Mutations in a minibinder against a Pancrustacea GSKIP domain-containing protein

The target is a GSKIP domain-containing protein from Pancrustacea.

Target sequence: MSCEEEKVLCKEQWRSEANAVIQDVSSGLLSAAVSEVLEITDGGIYINVSTLEGNKYCIELSPNGFAIVGNGFDVRDLKEKQYFETPYSLLDSLSPMYRENFYKQLSSKLEEVQKQRD

Starting binder sequence: SSPAEDPRILTIGLLPYQPLFLQILSVPDPERRAEALQGQIRIYRAYEARKREIERLRRAGEITDEQAVNRLGEARIQIYTDLRRLAKEAN

Folding the sequences together gives this model.
């Protein structure tokens, strides 16, 4: 009767947010895609990633943030979850090549900015 | 030094919003780039203040743990939206 919604996002909004995340991180990964096996709910969505090292993970995106839920695509075989505020910090923890790709890009851009001052 | 080279700005930009920071660093006009970096700092500080307030309400028993989780999730999505808009407007 009173306030009905305590949902962070609906299914469509979770998919939209996941797609934005995928777009942001894909340059540092072999692949990233929303799971077509694990259901999208009002409580979140699952993203399958393959790192540049070739490792596969299933990541949960929910109101709690980002968590690794599986050591493979489309699986939720991990009992204990560690939540990260962003996909970037999660991927930094899992993939040295993801982290190195970011620092390479950062160094290149900072060099360009420094040249503008010279 | 310029705002783009301020260690505090670089540290904030290397926090959880890495791709958006790189996008702002790609802005060619130094004045617009500096303004965008300052905008990023303001948005991040507002987000941190929002998180602190939500946690205060939870500790005080004014909201449930579930309500706190949901409000933190909303704040997280909102800062992402705000930073994306900032980066788009700066380019």
């Amino acid at each position: 009767m009173s306030c009905e919604e305590e949902k962070v996002l609906c299914k469509e909004q979770w998919r939209s947010e996941a797609n934005a995340v995928i777009q942001d991180v894909s340059s540092g990964l072999l692949s990233a895609a929303v799971s077509e096996v694990l259901e999208i709910t009002d409580g979140g969505i699952y993203i399958n990633v393959s790192t540049l090292e070739g490792n596969k993970y299933c990541i949960e995106l929910s109101p709690n943030g980002f968590a690794i839920v599986g050591n493979g695509f489309d699986v939720r075989d991990l009992k204990e979850k560690q939540y990260f505020e962003t996909p970037y910090s999660l991927l930094d923890s899992l993939s040295p090549m993801y982290r190195e790709n970011f620092y390479k890009q950062l160094s290149s851009k900072l060099e360009e900015v420094q040249k503008q001052r010279d | 030094s310029s705002p783009a080279e301020d260690p505090r700005i670089l540290t904030i930009g290397l926090l959880p919003y890495q791709p958006l920071f790189l996008q702002i660093l790609s802005v060619p006009d130094p004045e617009r780039r500096a303004e965008a970096l300052q905008g990023q700092i303001r948005i991040y500080r507002a987000y941190e203040a929002r998180k602190r307030e939500i946690e205060r309400l939870r500790r005080a028993g004014e909201i449930t743990d579930e309500q706190a989780v949901n409000r933190l999730g909303e704040a997280r999505i909102q800062i992402y939206t705000d930073l994306r808009r900032l980066a788009k407007e700066a380019n």

All structures and outcomes described here are computed predictions, not measurements, and real binding may differ.

R84M, in binder helix 4, scores far below the starting design, which remains the baseline. Arg84 forms a salt bridge with target Asp24, and with methionine there the binder cannot be placed reliably. Methionine is long but uncharged, which suggests that this acidic site needs a positive partner.

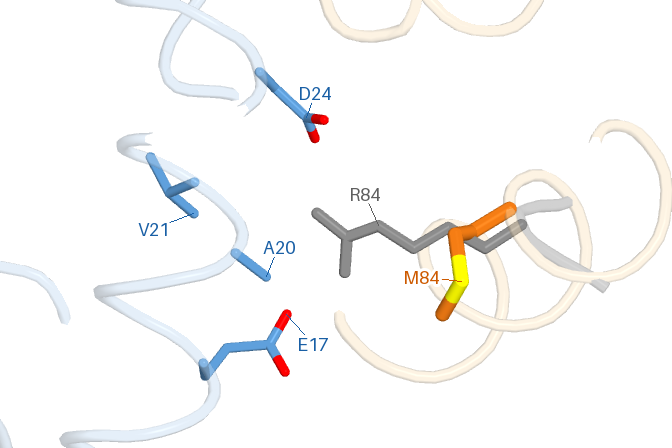
R84M overlaid on the baseline pose, with the old side chain in gray, the new one in orange, and target Glu17, Ala20, Val21 and Asp24 in blue. Only one of the repeated predictions is pictured each time, with dashes for its possible hydrogen bonds; the description keeps to bonds found in a majority of the models.

P16M, in helix 1, improves predicted binding and becomes the baseline. Pro16 only grazes target Thr86 and Tyr88, whereas Met16 rests against Glu85 and Thr86, and binder Leu25 gains contact with target Leu110. A longer, more flexible side chain probably fits this target loop better than the proline ring.

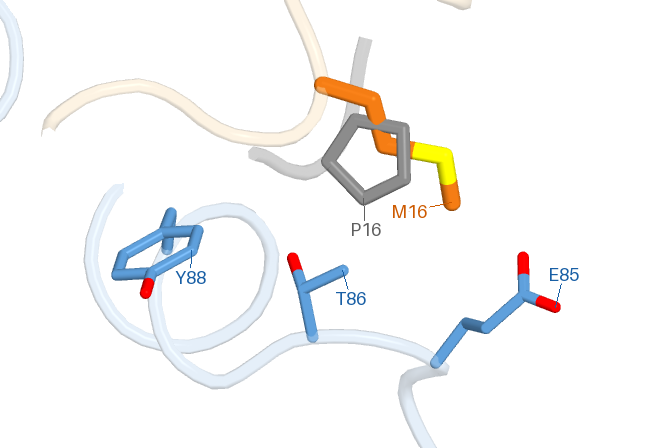
P16M beside target Glu85, Thr86 and Tyr88.

S26Y/R76K, in helices 2 and 4, scores far below the baseline and is dropped. With no dependable binding mode predicted, the hydrogen bonds from Ser26 to target Lys109 and from Arg76 to the backbone of target Pro63 are both in doubt. The bulk of tyrosine or the shorter reach of lysine could be responsible.

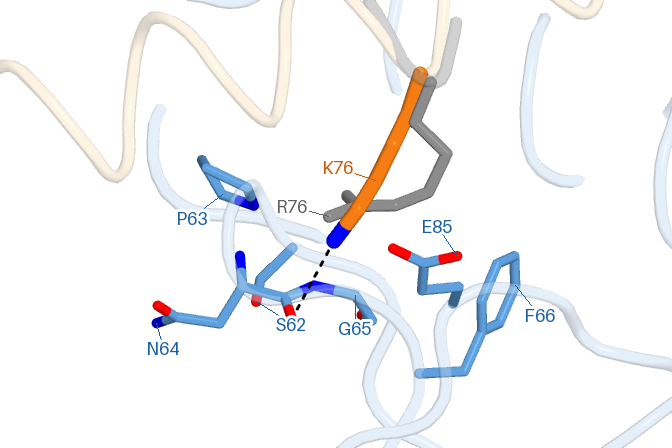
R76K near target Pro63, Gly65 and Glu85.

L14M/L20F/E74R, spanning helices 1, 2 and 4, leaves predicted binding about unchanged and is not kept. Position 14 has no stable target contact before or after, and Phe20 only brushes target Asp24 and Tyr88. Arg74 retains the contact with target Val8 and adds a hydrogen bond to the Lys7 backbone, while binder Tyr80 gains one to the target Glu85 backbone. These additions bring no evident net benefit.

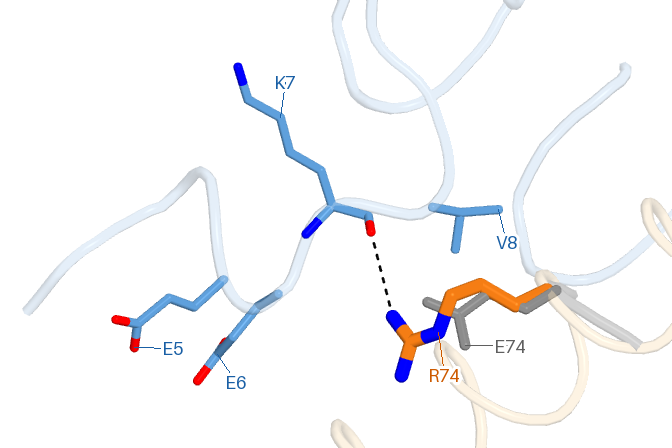
E74R alongside target Glu6, Lys7 and Val8.

L20F/R76M/Y80I, in helices 2 and 4, scores above the baseline and replaces it. Phe20 lies against target Asp24 and Tyr88, where leucine had no lasting contact. Met76 gives up the hydrogen bond to target Pro63 but contacts Gly65, Phe66 and Glu85, and position 80 switches from target Tyr88 to Phe66. Binder Met16 also gains a backbone hydrogen bond to target Thr86, and Arg84 meets target Ala20. Nonpolar packing around the two target aromatic rings plausibly explains the gain, although no single mutation can be credited.

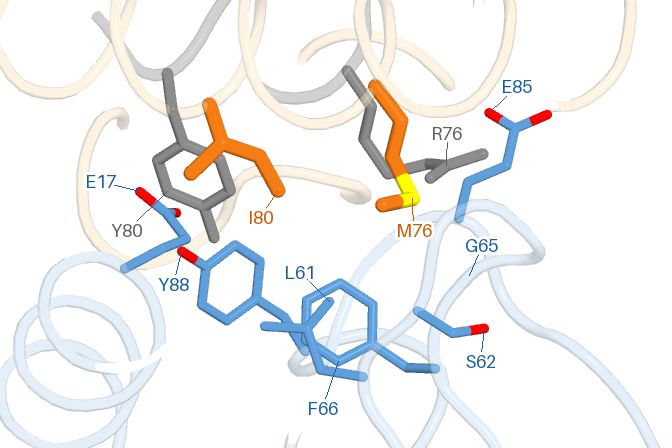
R76M and Y80I with target Gly65, Phe66, Glu85 and Tyr88.

With F21L/R71I/R84N, in helices 2 and 4, predicted binding is greatly reduced, and the baseline stands. The binder's placement becomes uncertain. In the baseline, Phe21 contacts target Leu106, Arg71 has no consistent partner, and Arg84 pairs with both Glu17 and Asp24 of the target. Given R84M, losing that charge may be enough, though the other mutations could contribute.

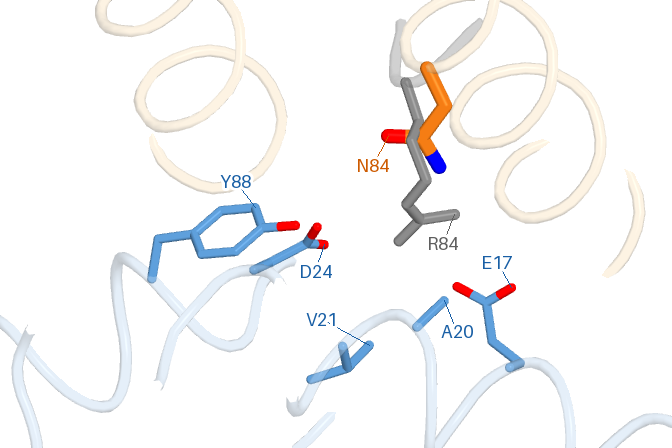
R84N overlaid on the baseline pose, near target Glu17, Ala20 and Asp24.

G13V/L14M, in helix 1, improves predicted binding, and both mutations enter the baseline. Met14 now reaches target Leu106, a suitable hydrophobic partner, while position 13 still has no persistent contact. Binder Glu74 regains contact with target Val8, and Tyr47 loses its packing against target Glu85. Since Met14 made no stable contact in L14M/L20F/E74R, its effect may depend on Val13 or on the mutations adopted since.

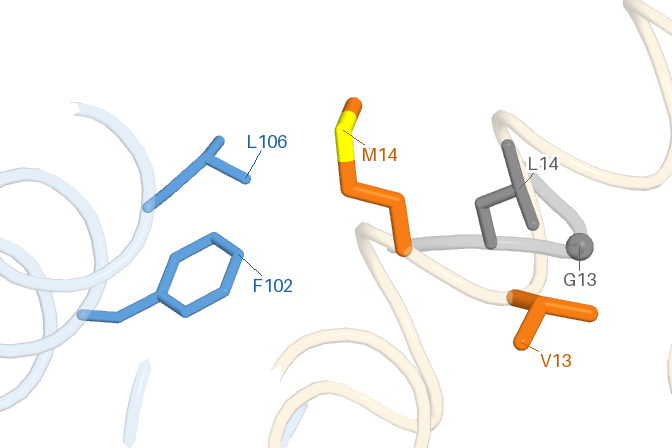
G13V and L14M with target Phe102 and Leu106.

F20E/L25G/R84A, in helices 2 and 4, scores far below the baseline and is discarded. No reliable complex is predicted. Glu20 would put a negative charge beside target Asp24, Gly25 removes the side chain that meets target Lys109 and Leu110, and Ala84 cannot form salt bridges. Each is a plausible cause.

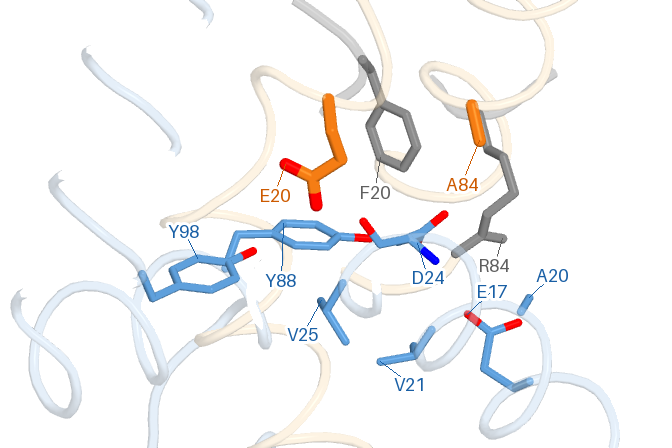
F20E and R84A overlaid on the baseline pose, with target Glu17, Asp24 and Tyr88.

R33K, in helix 3, scores about level with the baseline, so arginine stays. Arg33 lies against target Val113 and hydrogen bonds to Gln116, whereas lysine only skims Val113. These contacts near the end of the target helix appear to contribute little.

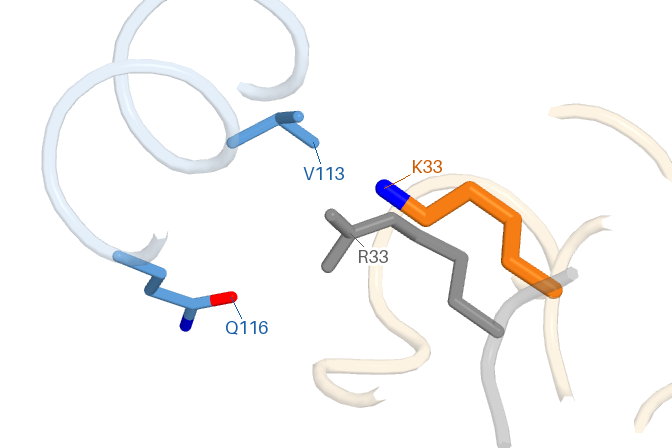
R33K next to target Val113 and Gln116.

M16D/L22N/M76P, in helices 1, 2 and 4, sharply reduces predicted binding and is not adopted. Asp16 keeps the backbone hydrogen bond to target Thr86 but loses contact with Glu85, which it may repel. Asn22 retains target Phe102 while exchanging Gln105 and Leu106 for Lys109. Pro76 loses target Gly65 and Phe66, scarcely reaches Glu85 and may distort its own helix. New contacts from binder Pro19 and Ile80 apparently cannot offset the loss of three large nonpolar side chains.

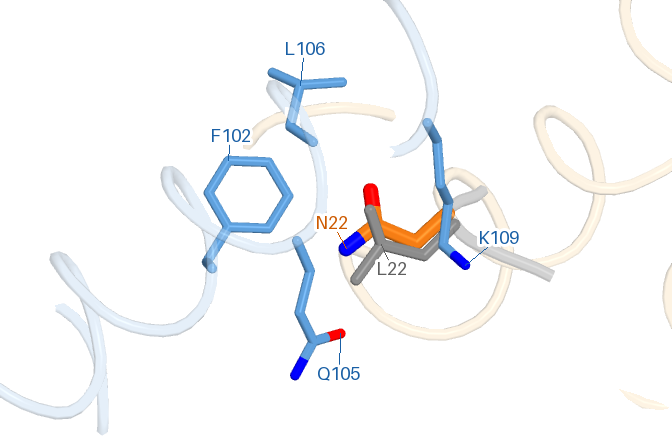
L22N with target Phe102, Gln105, Leu106 and Lys109.

Q18L/F21M/N70K, in helices 2 and 4, scores far below the baseline, which is retained. The variant has no well-defined position on the target. Leucine cannot reproduce the hydrogen bond from Gln18 to target Asp92, methionine removes the ring against target Leu106, and lysine may disturb the bond from Asn70 to the target Glu6 backbone. These effects cannot be separated.

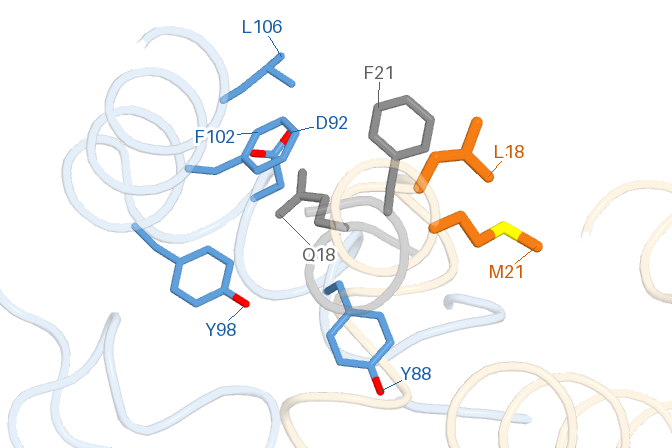
Q18L and F21M overlaid on the baseline pose, with target Asp92, Phe102 and Leu106.

For V13G/M16A/M76K, in helices 1 and 4, predicted binding is reduced and the baseline holds. Position 13 still lacks a stable partner, and Ala16 keeps its backbone bond to target Thr86 but no longer reaches Glu85. Lys76 makes only glancing contacts and loses target Phe66, although binder Ile80 gains target Tyr88. A charged side chain may suit the Phe66 patch less well than methionine, but that mutation is not isolated.

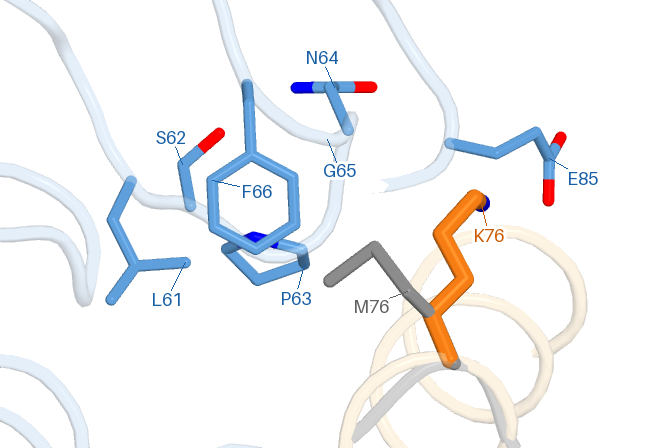
M76K near target Pro63, Asn64, Gly65, Phe66 and Glu85.

R84V, in helix 4, scores far below the baseline and is rejected. Valine is short and neutral, unable to pair with target Glu17 or Asp24, and the predicted docking becomes unreliable. As with R84M, this single mutation points to a need for the salt bridges.

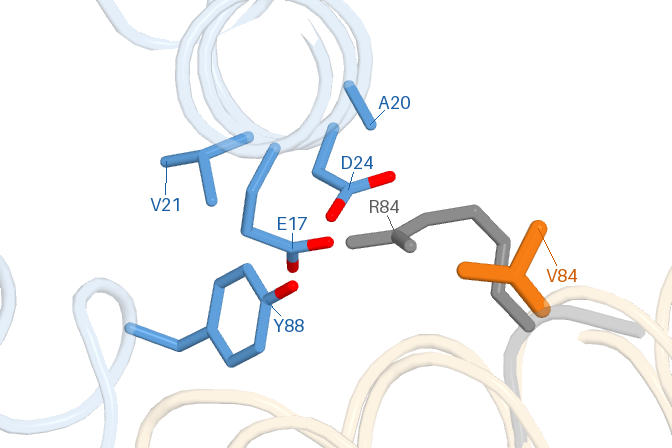
R84V overlaid on the baseline pose, near target Glu17, Ala20 and Asp24.

Y47F/Q67E, in helices 3 and 4, greatly reduces predicted binding and is set aside. The arrangement of the complex is uncertain. Phe47 lacks the hydroxyl that bonds to target Glu85, and Glu67 introduces a negative charge where glutamine lightly touches target Glu6. The lost bond, charge repulsion or both may account for the drop.

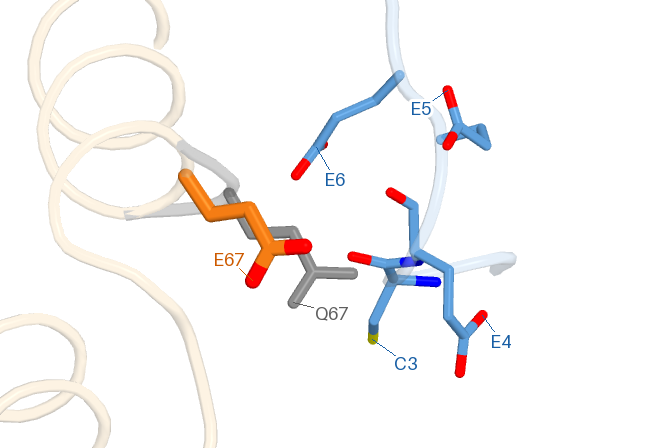
Q67E overlaid on the baseline pose, beside target Cys3, Glu4, Glu5 and Glu6.

With M16Q, in helix 1, predicted binding is essentially unchanged, and methionine is kept. Gln16 preserves the backbone hydrogen bond to target Thr86 but loses the packing against Glu85, which binder Tyr47 picks up. The earlier benefit of P16M may therefore reflect removing proline or supplying a long neutral side chain, more than methionine itself.

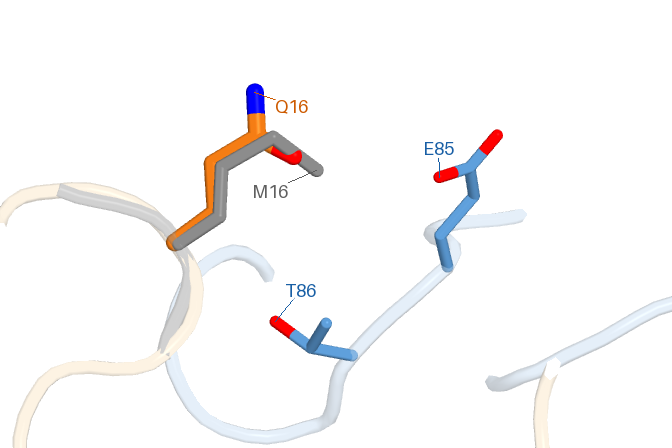
M16Q beside target Glu85 and Thr86.

V69R, in helix 4, scores on a par with the baseline and is not carried forward. Val69 has only marginal contact with target Pro63 and Asn64, while Arg69 settles against Asn64, and binder Gln18 gains target Tyr88. This edge of the interface seems to accommodate a long charged side chain without rewarding it.

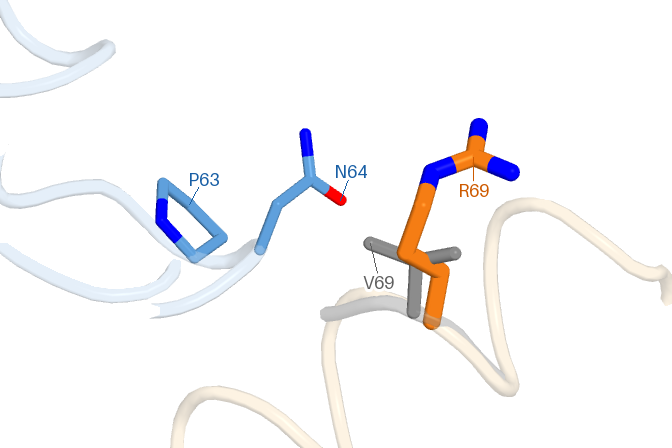
V69R next to target Pro63 and Asn64.

Y17I, in the loop between helices 1 and 2, scores far below the baseline and is dropped. Tyr17 rests on target Thr86, and the isoleucine variant yields no trustworthy complex. That contact alone hardly explains so large an effect, so the ring may also help shape the binder loop.

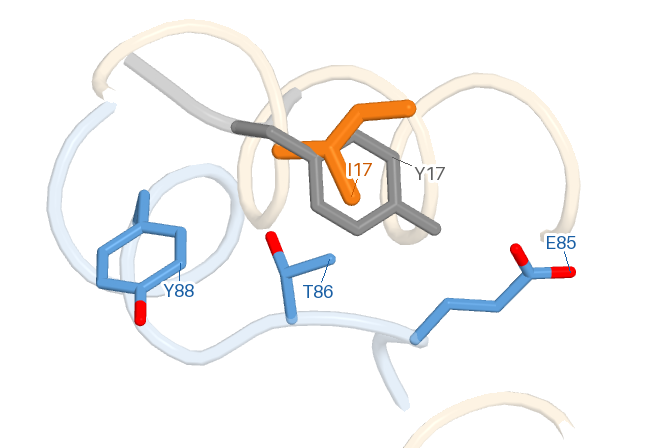
Y17I overlaid on the baseline pose, with target Glu85, Thr86 and Tyr88.

The best design overall carries G13V/L14M/P16M/L20F/R76M/Y80I. It scores far above the starting design, and its interface is predicted with confidence.

Final binder sequence: SSPAEDPRILTIVMLMYQPFFLQILSVPDPERRAEALQGQIRIYRAYEARKREIERLRRAGEITDEQAVNRLGEAMIQIITDLRRLAKEAN

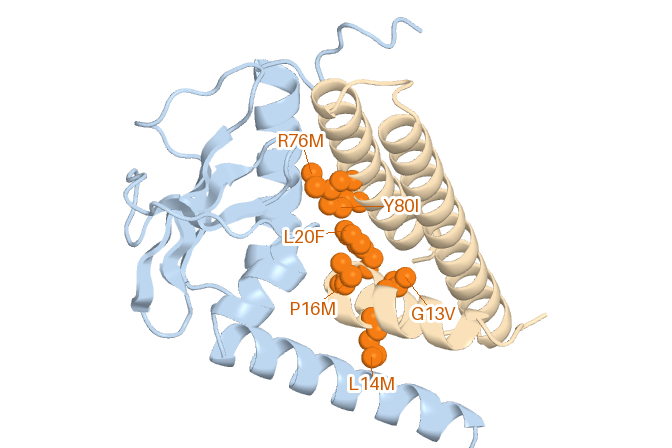
The final complex, with the target in pale blue, the binder in pale orange and the side chains that differ from the start as orange spheres.

For this target, the predictions favor polar partners for its acidic residues combined with nonpolar packing nearby. The clearest requirements are binder Arg84, facing target Glu17 and Asp24, and binder Tyr17, against target Thr86, since single mutations at either greatly reduce predicted binding. Binder position 16 does well with a long neutral side chain, either methionine or glutamine. The final design also keeps binder Gln18 on target Asp92 and binder Tyr47 and Lys51 on target Glu85, though their individual contributions are untested.

Combined mutations suggest a preference for binder Met76 and Ile80 around target Phe66, binder Phe20 against target Tyr88, and binder Met14, Phe21, Leu22 and Leu25 along the target helix bearing Phe102, Leu106 and Leu110. Binder positions 33, 69 and 74 appear more tolerant. The predictions argue against neutralizing Arg84, replacing the Tyr17 ring, placing acidic side chains beside target carboxylates, and putting glycine, proline or charged residues at the hydrophobic contacts.